# A nanobody against a WYL domain-containing protein

Our target is a bacterial WYL domain-containing protein: MVNTHDLIAQAIREKKQITAYYQDYFREMCPHALGTKKGKPQALFYQFGGESSKGQVFPGSDTNWRCIPIEGLVGVTIREGEWYTANNHSRAQTCIDYIEVEVSI

Our starting nanobody, numbered sequentially along the chain, is: QVQLVESGGGLVQAGGSLRLSCAASGITFSSSDMAWYRQDPGKQRALVARILRSGNIIYDDSVKGRFTISRDNAKNTVHLQMNSLKPEDTAVYYCNAFDKRSKQEYWGQGTQVTVSS

The predicted pose of the binder on its target:
């Protein structure tokens, strides 16, 4: 059985997209880092599609980065697709204390 | 009790069309996201198309321009119009619902689509 942690780790290593529900919104995301925050599994995602509480999400908006405790994800799937990311100040997030796996640049 | 019942699958020649239907009961349909997934043997289910409760639609890149998802909130149905079918579209297709009220994901039993060359 492949759990959420292993799917996200695979998606990071292979630069694949993740789709899932988080806080009742369907999200299309590119995972960038996986590890622990205060001892709990957590991942940094760039959300490029789907929705958030503010409506539809597009690449290049003000707030695309999501710091998500992976236990809160429902219906996680991995798929091929375009890799989305952003440069500069979006990388300043301190989502993860101890990185287990992170995208290669 | 939640039920998602798919219909419309079958055998079709490449280039042909099929229309899948999913009848939903036991959910608050107007507040649910509805979707079609496919499953190949030995693989996890993959999203084909999703129509959100907001009306926003998401398609997998491989089906854009060929497949159309739609919903009828009055009849509690979701449909997938599958045009220009290819042999690689062969799979079991599942209806999927995420009901915001129950905060749960539900699945149908699946319907086989087979596209012959």
């Amino acid at each position: 059985m492949v759990n959420t942690h292993d799917l996200i780790a695979q998606a990071i290593r292979e630069k694949k997209q993740i789709t899932a529900y988080y806080q009742d919104y369907f999200r299309e995301m590119c995972p960038h880092a996986l590890g622990t925050k205060k001892g709990k599994p957590q991942a940094l995602f760039y959300q490029f599609g789907g929705e958030s509480s503010k409506g539809q999400v597009f690449p290049g908006s003000d707030t695309n980065w999501r710091c998500i405790p992976i236990e809160g994800l429902v219906g996680v799937t991995i798929r091929e697709g375009e890799w989305y990311t952003a440069n500069n100040h979006s990388r300043a997030q301190t989502c993860i204390d101890y990185i287990e796996v992170e995208v290669s640049i | 009790q939640v039920q998602l019942v798919e219909s419309g699958g079958g055998l079709v020649q490449a280039g042909g069309s099929l229309r899948l239907s999913c009848a939903a009961s036991g959910i608050t349909f107007s507040s649910s996201d509805m979707a079609w997934y496919r499953q190949d043997p030995g693989k996890q289910r993959a999203l084909v198309a999703r129509i959100l409760r907001s009306g926003n639609i998401i398609y997998d890149d491989s089906v854009k321009g060929r497949f159309t998802i739609s919903r009828d909130n009055a009849k509690n149905t979701v449909h997938l119009q599958m045009n220009s079918l290819k042999p690689e579209d062969t799979a079991v297709y599942y209806c999927n619902a995420f009901d915001k009220r129950s905060k749960q994901e539900y699945w149908g039993q699946g319907t086989q689509v087979t596209v012959s060359s």

Every structure and outcome here comes from computation, and none from experiment.

## Arg50→Gly

The binder with Arg50→Gly is predicted to fall far short of the starting design. Arg50, in CDR2, hydrogen-bonds to the target's Tyr21 and lies against both that ring and Phe26. Glycine has no side chain to do either job, which probably explains why the variant has no reliable pose. We keep arginine.

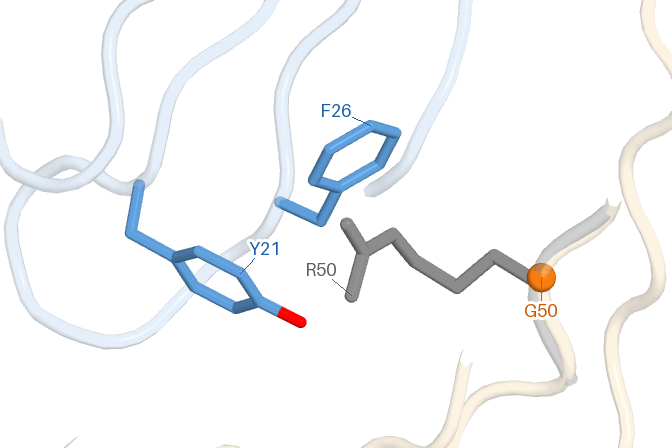
Arg50→Gly is laid onto the earlier pose, with the old side chain gray, the new residue orange and the target's Tyr21 and Phe26 blue. These views use one predicted model apiece and draw its polar contacts as dashes; a bond that most other predictions lack is treated as absent in the text.

## Leu52→Arg

Here Leu52→Arg sharply lowers predicted binding. Leu52, also in CDR2, rests against the target's Glu51. You might expect arginine to pair with that acid, but no convincing complex emerges. Perhaps the spot needs a compact, nonpolar side chain, so leucine stays.

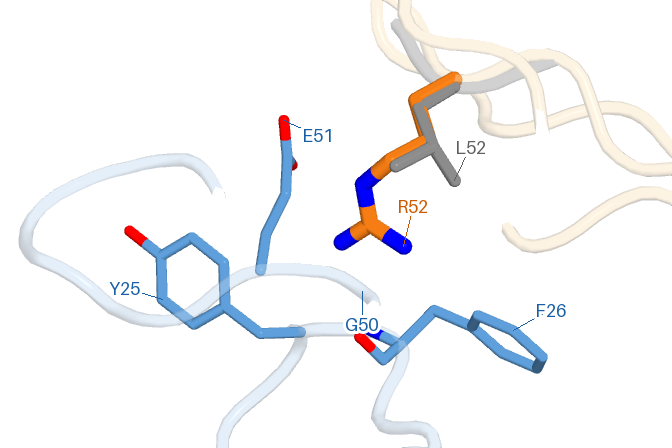
Leu52→Arg is overlaid on the earlier pose, near the target's Tyr25, Phe26, Gly50 and Glu51.

## Phe29→Val

If we put Phe29→Val into this binder, the target is expected to find it a tighter partner. Neither residue at this CDR1 position touches the target consistently, and the binder's Lys103 actually loses its packing against the target's Asp24. The contacts don't explain the gain, though an effect on loop shape is possible. This becomes the best design so far.

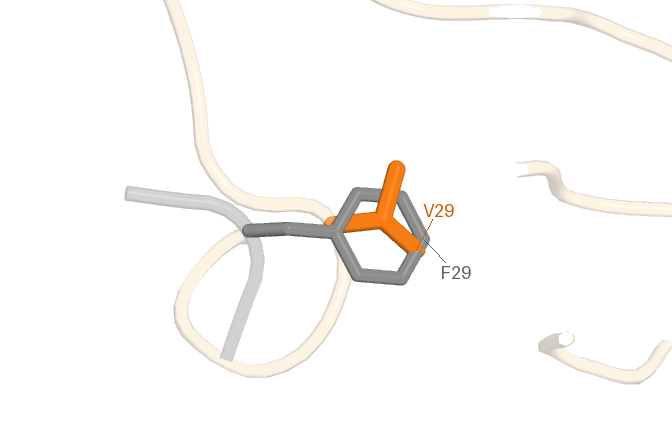
Phe29→Val is shown with no target residue near enough to draw.

## Ser54→Asn

Modelled binding after Ser54→Asn deteriorates badly. The small hydroxyl of Ser54, in CDR2, hydrogen-bonds to the target's Glu51. Asparagine can donate hydrogen bonds too, yet the variant finds no dependable pose, suggesting that size and geometry matter as well. Serine remains.

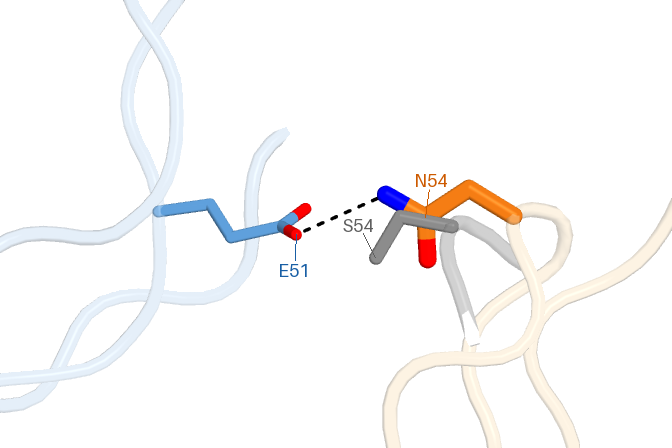
Ser54→Asn is shown beside the target's Glu51.

## Lys100→Phe

The binder with Lys100→Phe is predicted to outbind the best design so far. In CDR3, Lys100 packs against the target's Asp24 without forming a salt bridge. Phenylalanine keeps that contact and also reaches the target's Tyr21, while the binder's Lys103 regains its packing on Asp24. A ring against the tyrosine seems more useful than a charge here, and we carry it forward.

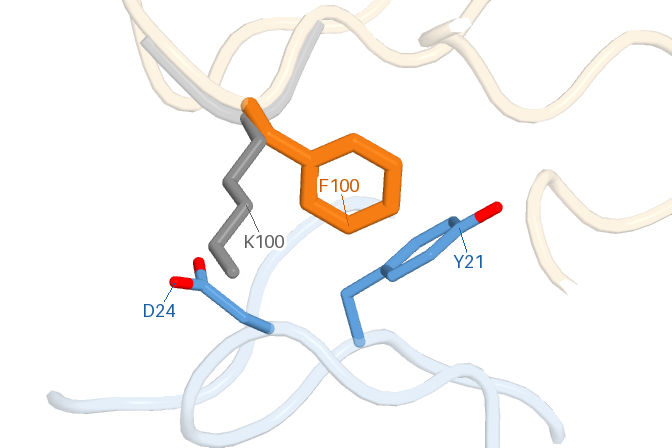
Lys100→Phe is shown with the target's Tyr21 and Asp24.

## Phe98→Arg

Here Phe98→Arg lowers computed binding a great deal. In the best design so far, this CDR3 ring sits against the target's Tyr21 and Val74. With arginine, the binder has no credible placement, plausibly because a charge is costly to bury against such a nonpolar surface. We discard the mutation.

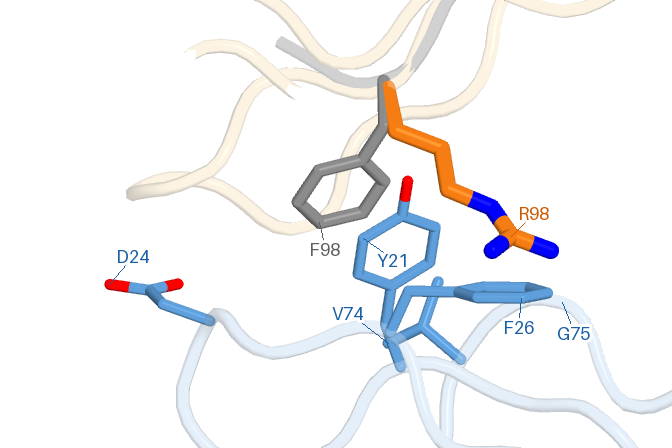
Phe98→Arg is superimposed on the earlier pose, among the target's Tyr21, Asp24, Phe26, Val74 and Gly75.

## Arg50→Lys + Ile58→Tyr + Phe98→Ile

Build in Arg50→Lys + Ile58→Tyr + Phe98→Ile, and the target is predicted to gain a tighter partner. Lys50 keeps the hydrogen bond to the target's Tyr21 and the contact with Phe26, but no longer packs against Tyr21. Ile98 stays on Tyr21 and lets go of Val74.

Now look at position 58, in CDR2. Isoleucine touches the target's Phe26 and Glu28. Tyrosine covers both, extends to Gly50, and hydrogen-bonds to the Gly50 backbone and to Gln56. Elsewhere, the binder's Leu52 picks up the target's Phe26 and its Asn56 settles against Gln56, while Lys103 stops packing on Asp24.

Tyrosine's ring and hydroxyl offer a tempting explanation, but the mutations arrive together, so none can claim the credit. All three enter the best design so far.

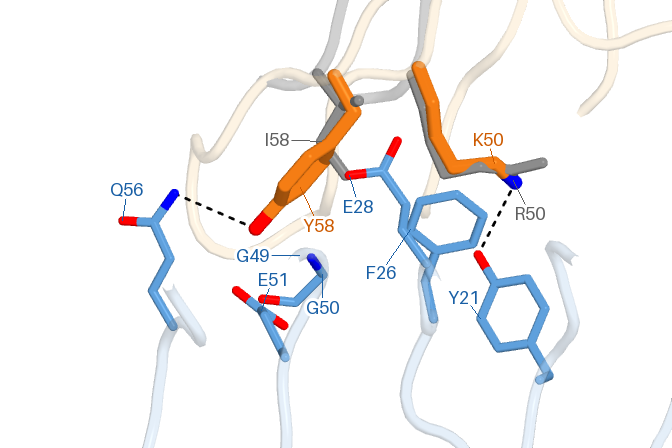
Ile58→Tyr and Arg50→Lys are shown with the target's Tyr21, Phe26, Glu28, Gly49, Gly50, Glu51 and Gln56.

## Phe100→Tyr

Predicted binding after Phe100→Tyr drops steeply. The binder's Phe100 lies against the target's Tyr21 and Asp24, whereas tyrosine loses Tyr21 and only grazes Asp24. The difference is just a hydroxyl, which may not fit without displacing the ring. We keep phenylalanine.

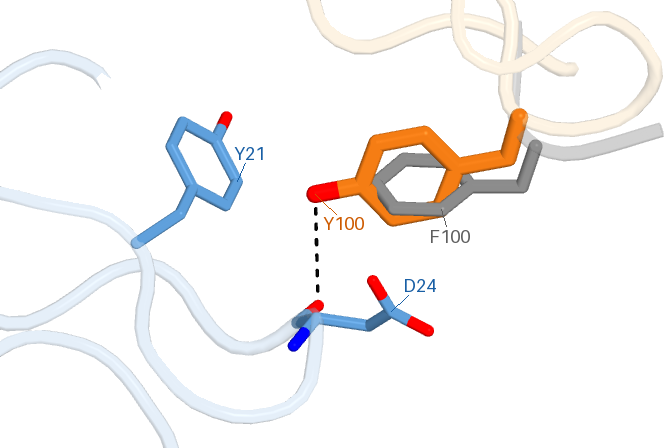
Phe100→Tyr is shown next to the target's Tyr21 and Asp24.

## Lys50→Arg + Ser54→Arg + Asn56→Thr

The binder with Lys50→Arg + Ser54→Arg + Asn56→Thr is predicted to underperform the best design so far by a wide margin. Beforehand, Lys50 engages the target's Tyr21 and Phe26, Ser54 and Asn56 both hydrogen-bond to Glu51, and Asn56 touches Gln56. Afterwards, there is no trustworthy pose. Arginine serves at position 50 in the earlier designs, so suspicion falls on replacing Glu51's partners, though we can't separate the effects. None is kept.

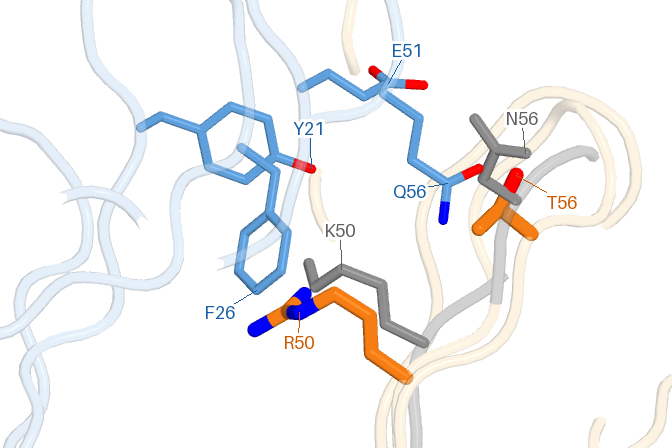
Lys50→Arg and Asn56→Thr are shown with the target's Tyr21, Phe26, Glu51 and Gln56.

## Lys50→Met

Here Lys50→Met greatly weakens modelled binding, and leaves the pose uncertain. Methionine is about as long as lysine and could in principle cover the target's Phe26, but it has no amine to hydrogen-bond to Tyr21. Taken with the glycine result, this suggests that the position needs both reach and a charged, hydrogen-bonding tip. Lysine stays.

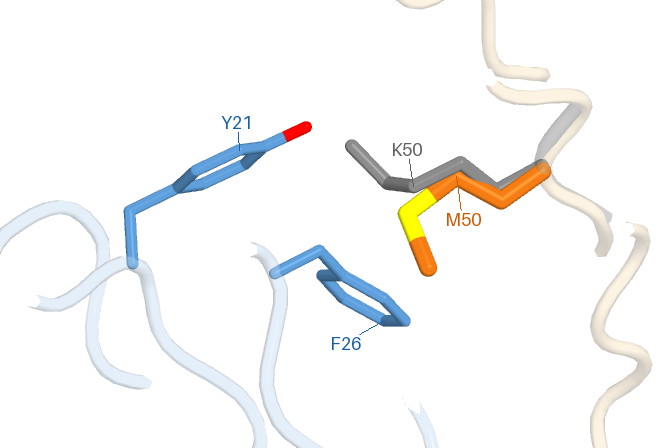
Lys50→Met is laid onto the earlier pose, beside the target's Tyr21 and Phe26.

## Arg53→Lys + Ser54→His + Tyr59→Val

If we introduce Arg53→Lys + Ser54→His + Tyr59→Val, all in CDR2, the target is expected to find a much looser partner. Arg53 and Tyr59 merely brush the target's Asp24 and Glu28, respectively, and their replacements make no lasting contact. His54 preserves the hydrogen bond to Glu51.

Meanwhile, the binder's Tyr58 trades its hydrogen bond with the target's Gln56 for one with Glu51, and Asn56 stops packing against Gln56. That rearrangement may be the cost, though we can't assign it to one mutation. We drop the set.

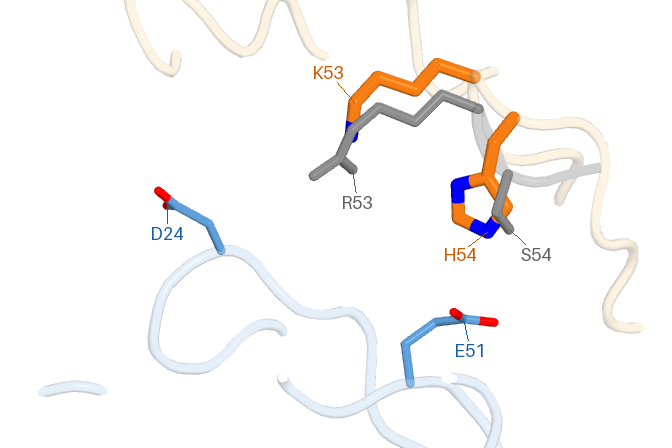
Ser54→His and Arg53→Lys are shown with the target's Asp24 and Glu51.

## Asn56→Arg

Computed binding after Asn56→Arg deteriorates severely. The binder's Asn56, in CDR2, hydrogen-bonds to the target's Glu51 and nestles against Gln56. Arginine offers a complementary charge, yet yields no well-defined complex. It may simply be too long for a place that a short amide fits, so we retain asparagine.

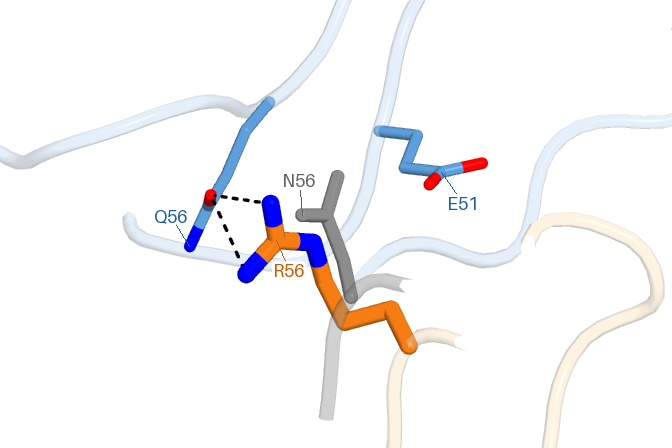
Asn56→Arg is shown near the target's Glu51 and Gln56.

## Leu52→Trp + Tyr58→Gln + Phe100→Leu

The binder with Leu52→Trp + Tyr58→Gln + Phe100→Leu is predicted to trail far behind the best design so far, with no reliable pose. Tryptophan adds bulk where leucine fits against the target's Phe26 and Glu51. Glutamine removes the ring that spans Phe26, Glu28 and Gly50, and Leu100 removes the one against Tyr21 and Asp24. Any of these could be responsible, and none goes forward.

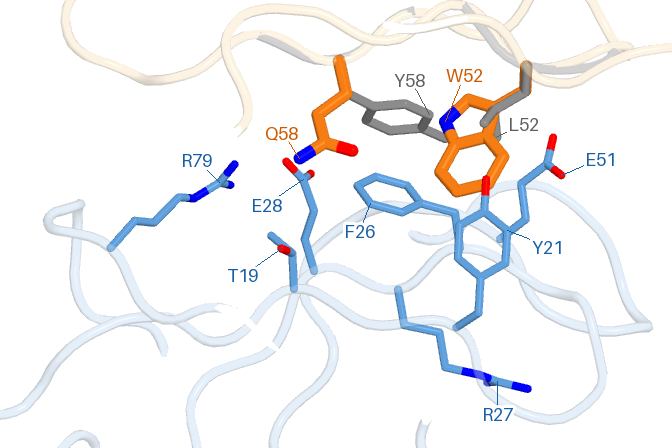
Tyr58→Gln and Leu52→Trp are overlaid on the earlier pose, with the target's Thr19, Tyr21, Phe26, Arg27, Glu28, Glu51 and Arg79.

## Asp33→Ser

Here Asp33→Ser brings a large fall in predicted binding. Asp33, in CDR1, hydrogen-bonds to the target's Tyr21 and packs against it. Serine is shorter and uncharged, and with it the binder has no convincing placement. A carboxylate is probably the better partner for the tyrosine hydroxyl, so aspartate remains.

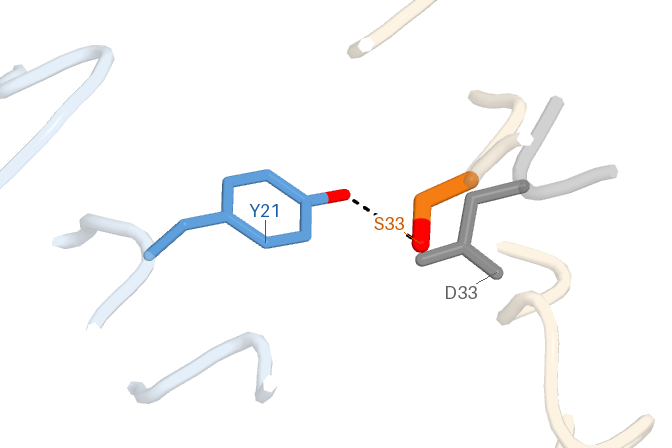
Asp33→Ser is shown beside the target's Tyr21.

## Leu52→Phe

With Leu52→Phe built in, the target is predicted to find this binder a far looser partner. Leucine touches the target's Phe26 and Glu51, and although phenylalanine is also nonpolar, no dependable pose survives the swap. Arginine, tryptophan and phenylalanine are all larger than leucine, so limited room is a reasonable inference. We keep leucine.

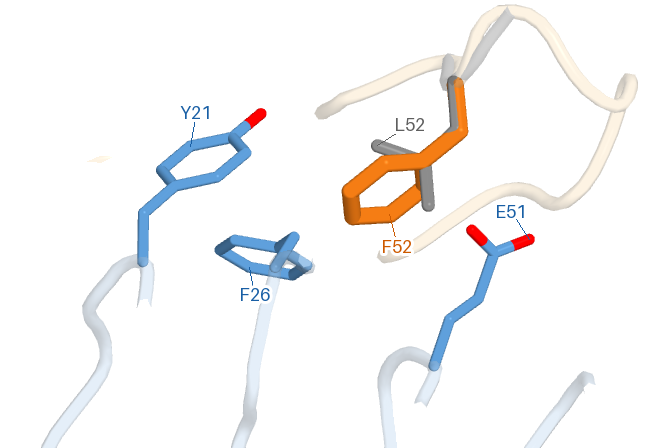
Leu52→Phe is superimposed on the earlier pose, near the target's Tyr21, Phe26 and Glu51.

## Asp33→Gly + Asn56→Gly + Tyr58→Arg

Modelled binding after Asp33→Gly + Asn56→Gly + Tyr58→Arg worsens greatly, and the pose is unresolved. The glycines remove side chains that hydrogen-bond to the target's Tyr21 and Glu51. Arginine puts a flexible, charged chain where tyrosine covers Phe26 and bonds to Gly50 and Gln56. The losses may compound, but we can't apportion them, and all three mutations are set aside.

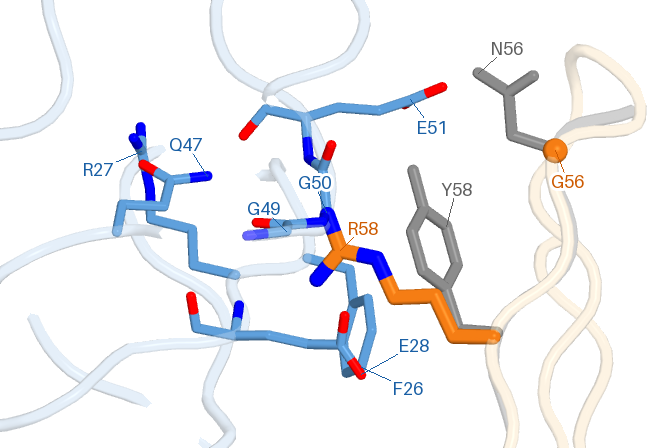
Tyr58→Arg and Asn56→Gly are laid onto the earlier pose, with the target's Phe26, Arg27, Glu28, Gln47, Gly49, Gly50 and Glu51.

## What this target wants

The best design overall carries Phe29→Val + Arg50→Lys + Ile58→Tyr + Phe98→Ile + Lys100→Phe. It is predicted to bind far better than the start, with a confidently modelled interface.

Here is its sequence: QVQLVESGGGLVQAGGSLRLSCAASGITVSSSDMAWYRQDPGKQRALVAKILRSGNIYYDDSVKGRFTISRDNAKNTVHLQMNSLKPEDTAVYYCNAIDFRSKQEYWGQGTQVTVSS

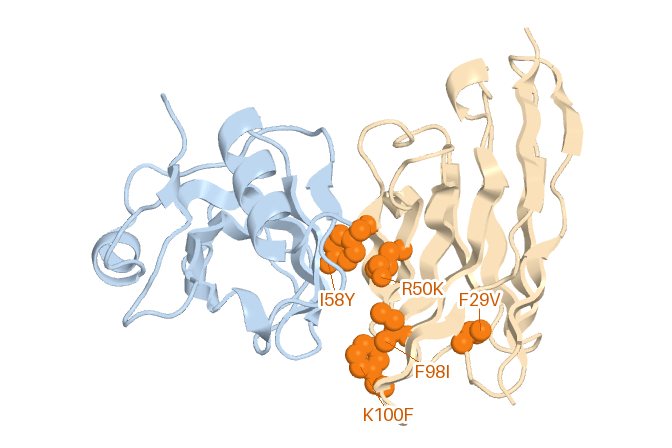
The final complex shows the target in pale blue and the binder in pale orange, with side chains that differ from the start as orange spheres.

The predictions favor surrounding the target's strand residues Tyr21 and Phe26. For Tyr21, that means hydrogen bonds from the binder's Asp33 and a long, basic residue at 50, with nonpolar packing from Ile98 and Phe100. Phe26 is covered by the binder's Leu47, Lys50, Leu52 and Tyr58, whose polar tip lets it also hydrogen-bond to the target's Gly50 and Gln56.

In the target's loops, Glu51 appears to prefer small, neutral donors, the binder's Ser54 and Asn56. Asp24 forms a salt bridge with the binder's Lys103, and the Glu82 backbone hydrogen-bonds to framework Asp61, though neither binder position is varied. Away from the contacts, valine is favored over phenylalanine at binder position 29.

The predictions argue against enlarging the binder's residues 52, 54 or 56, even to offer Glu51 a positive charge. They also disfavor arginine at 98, an added hydroxyl at 100, and shortening or neutralizing Tyr21's hydrogen-bonding partners at 33 and 50.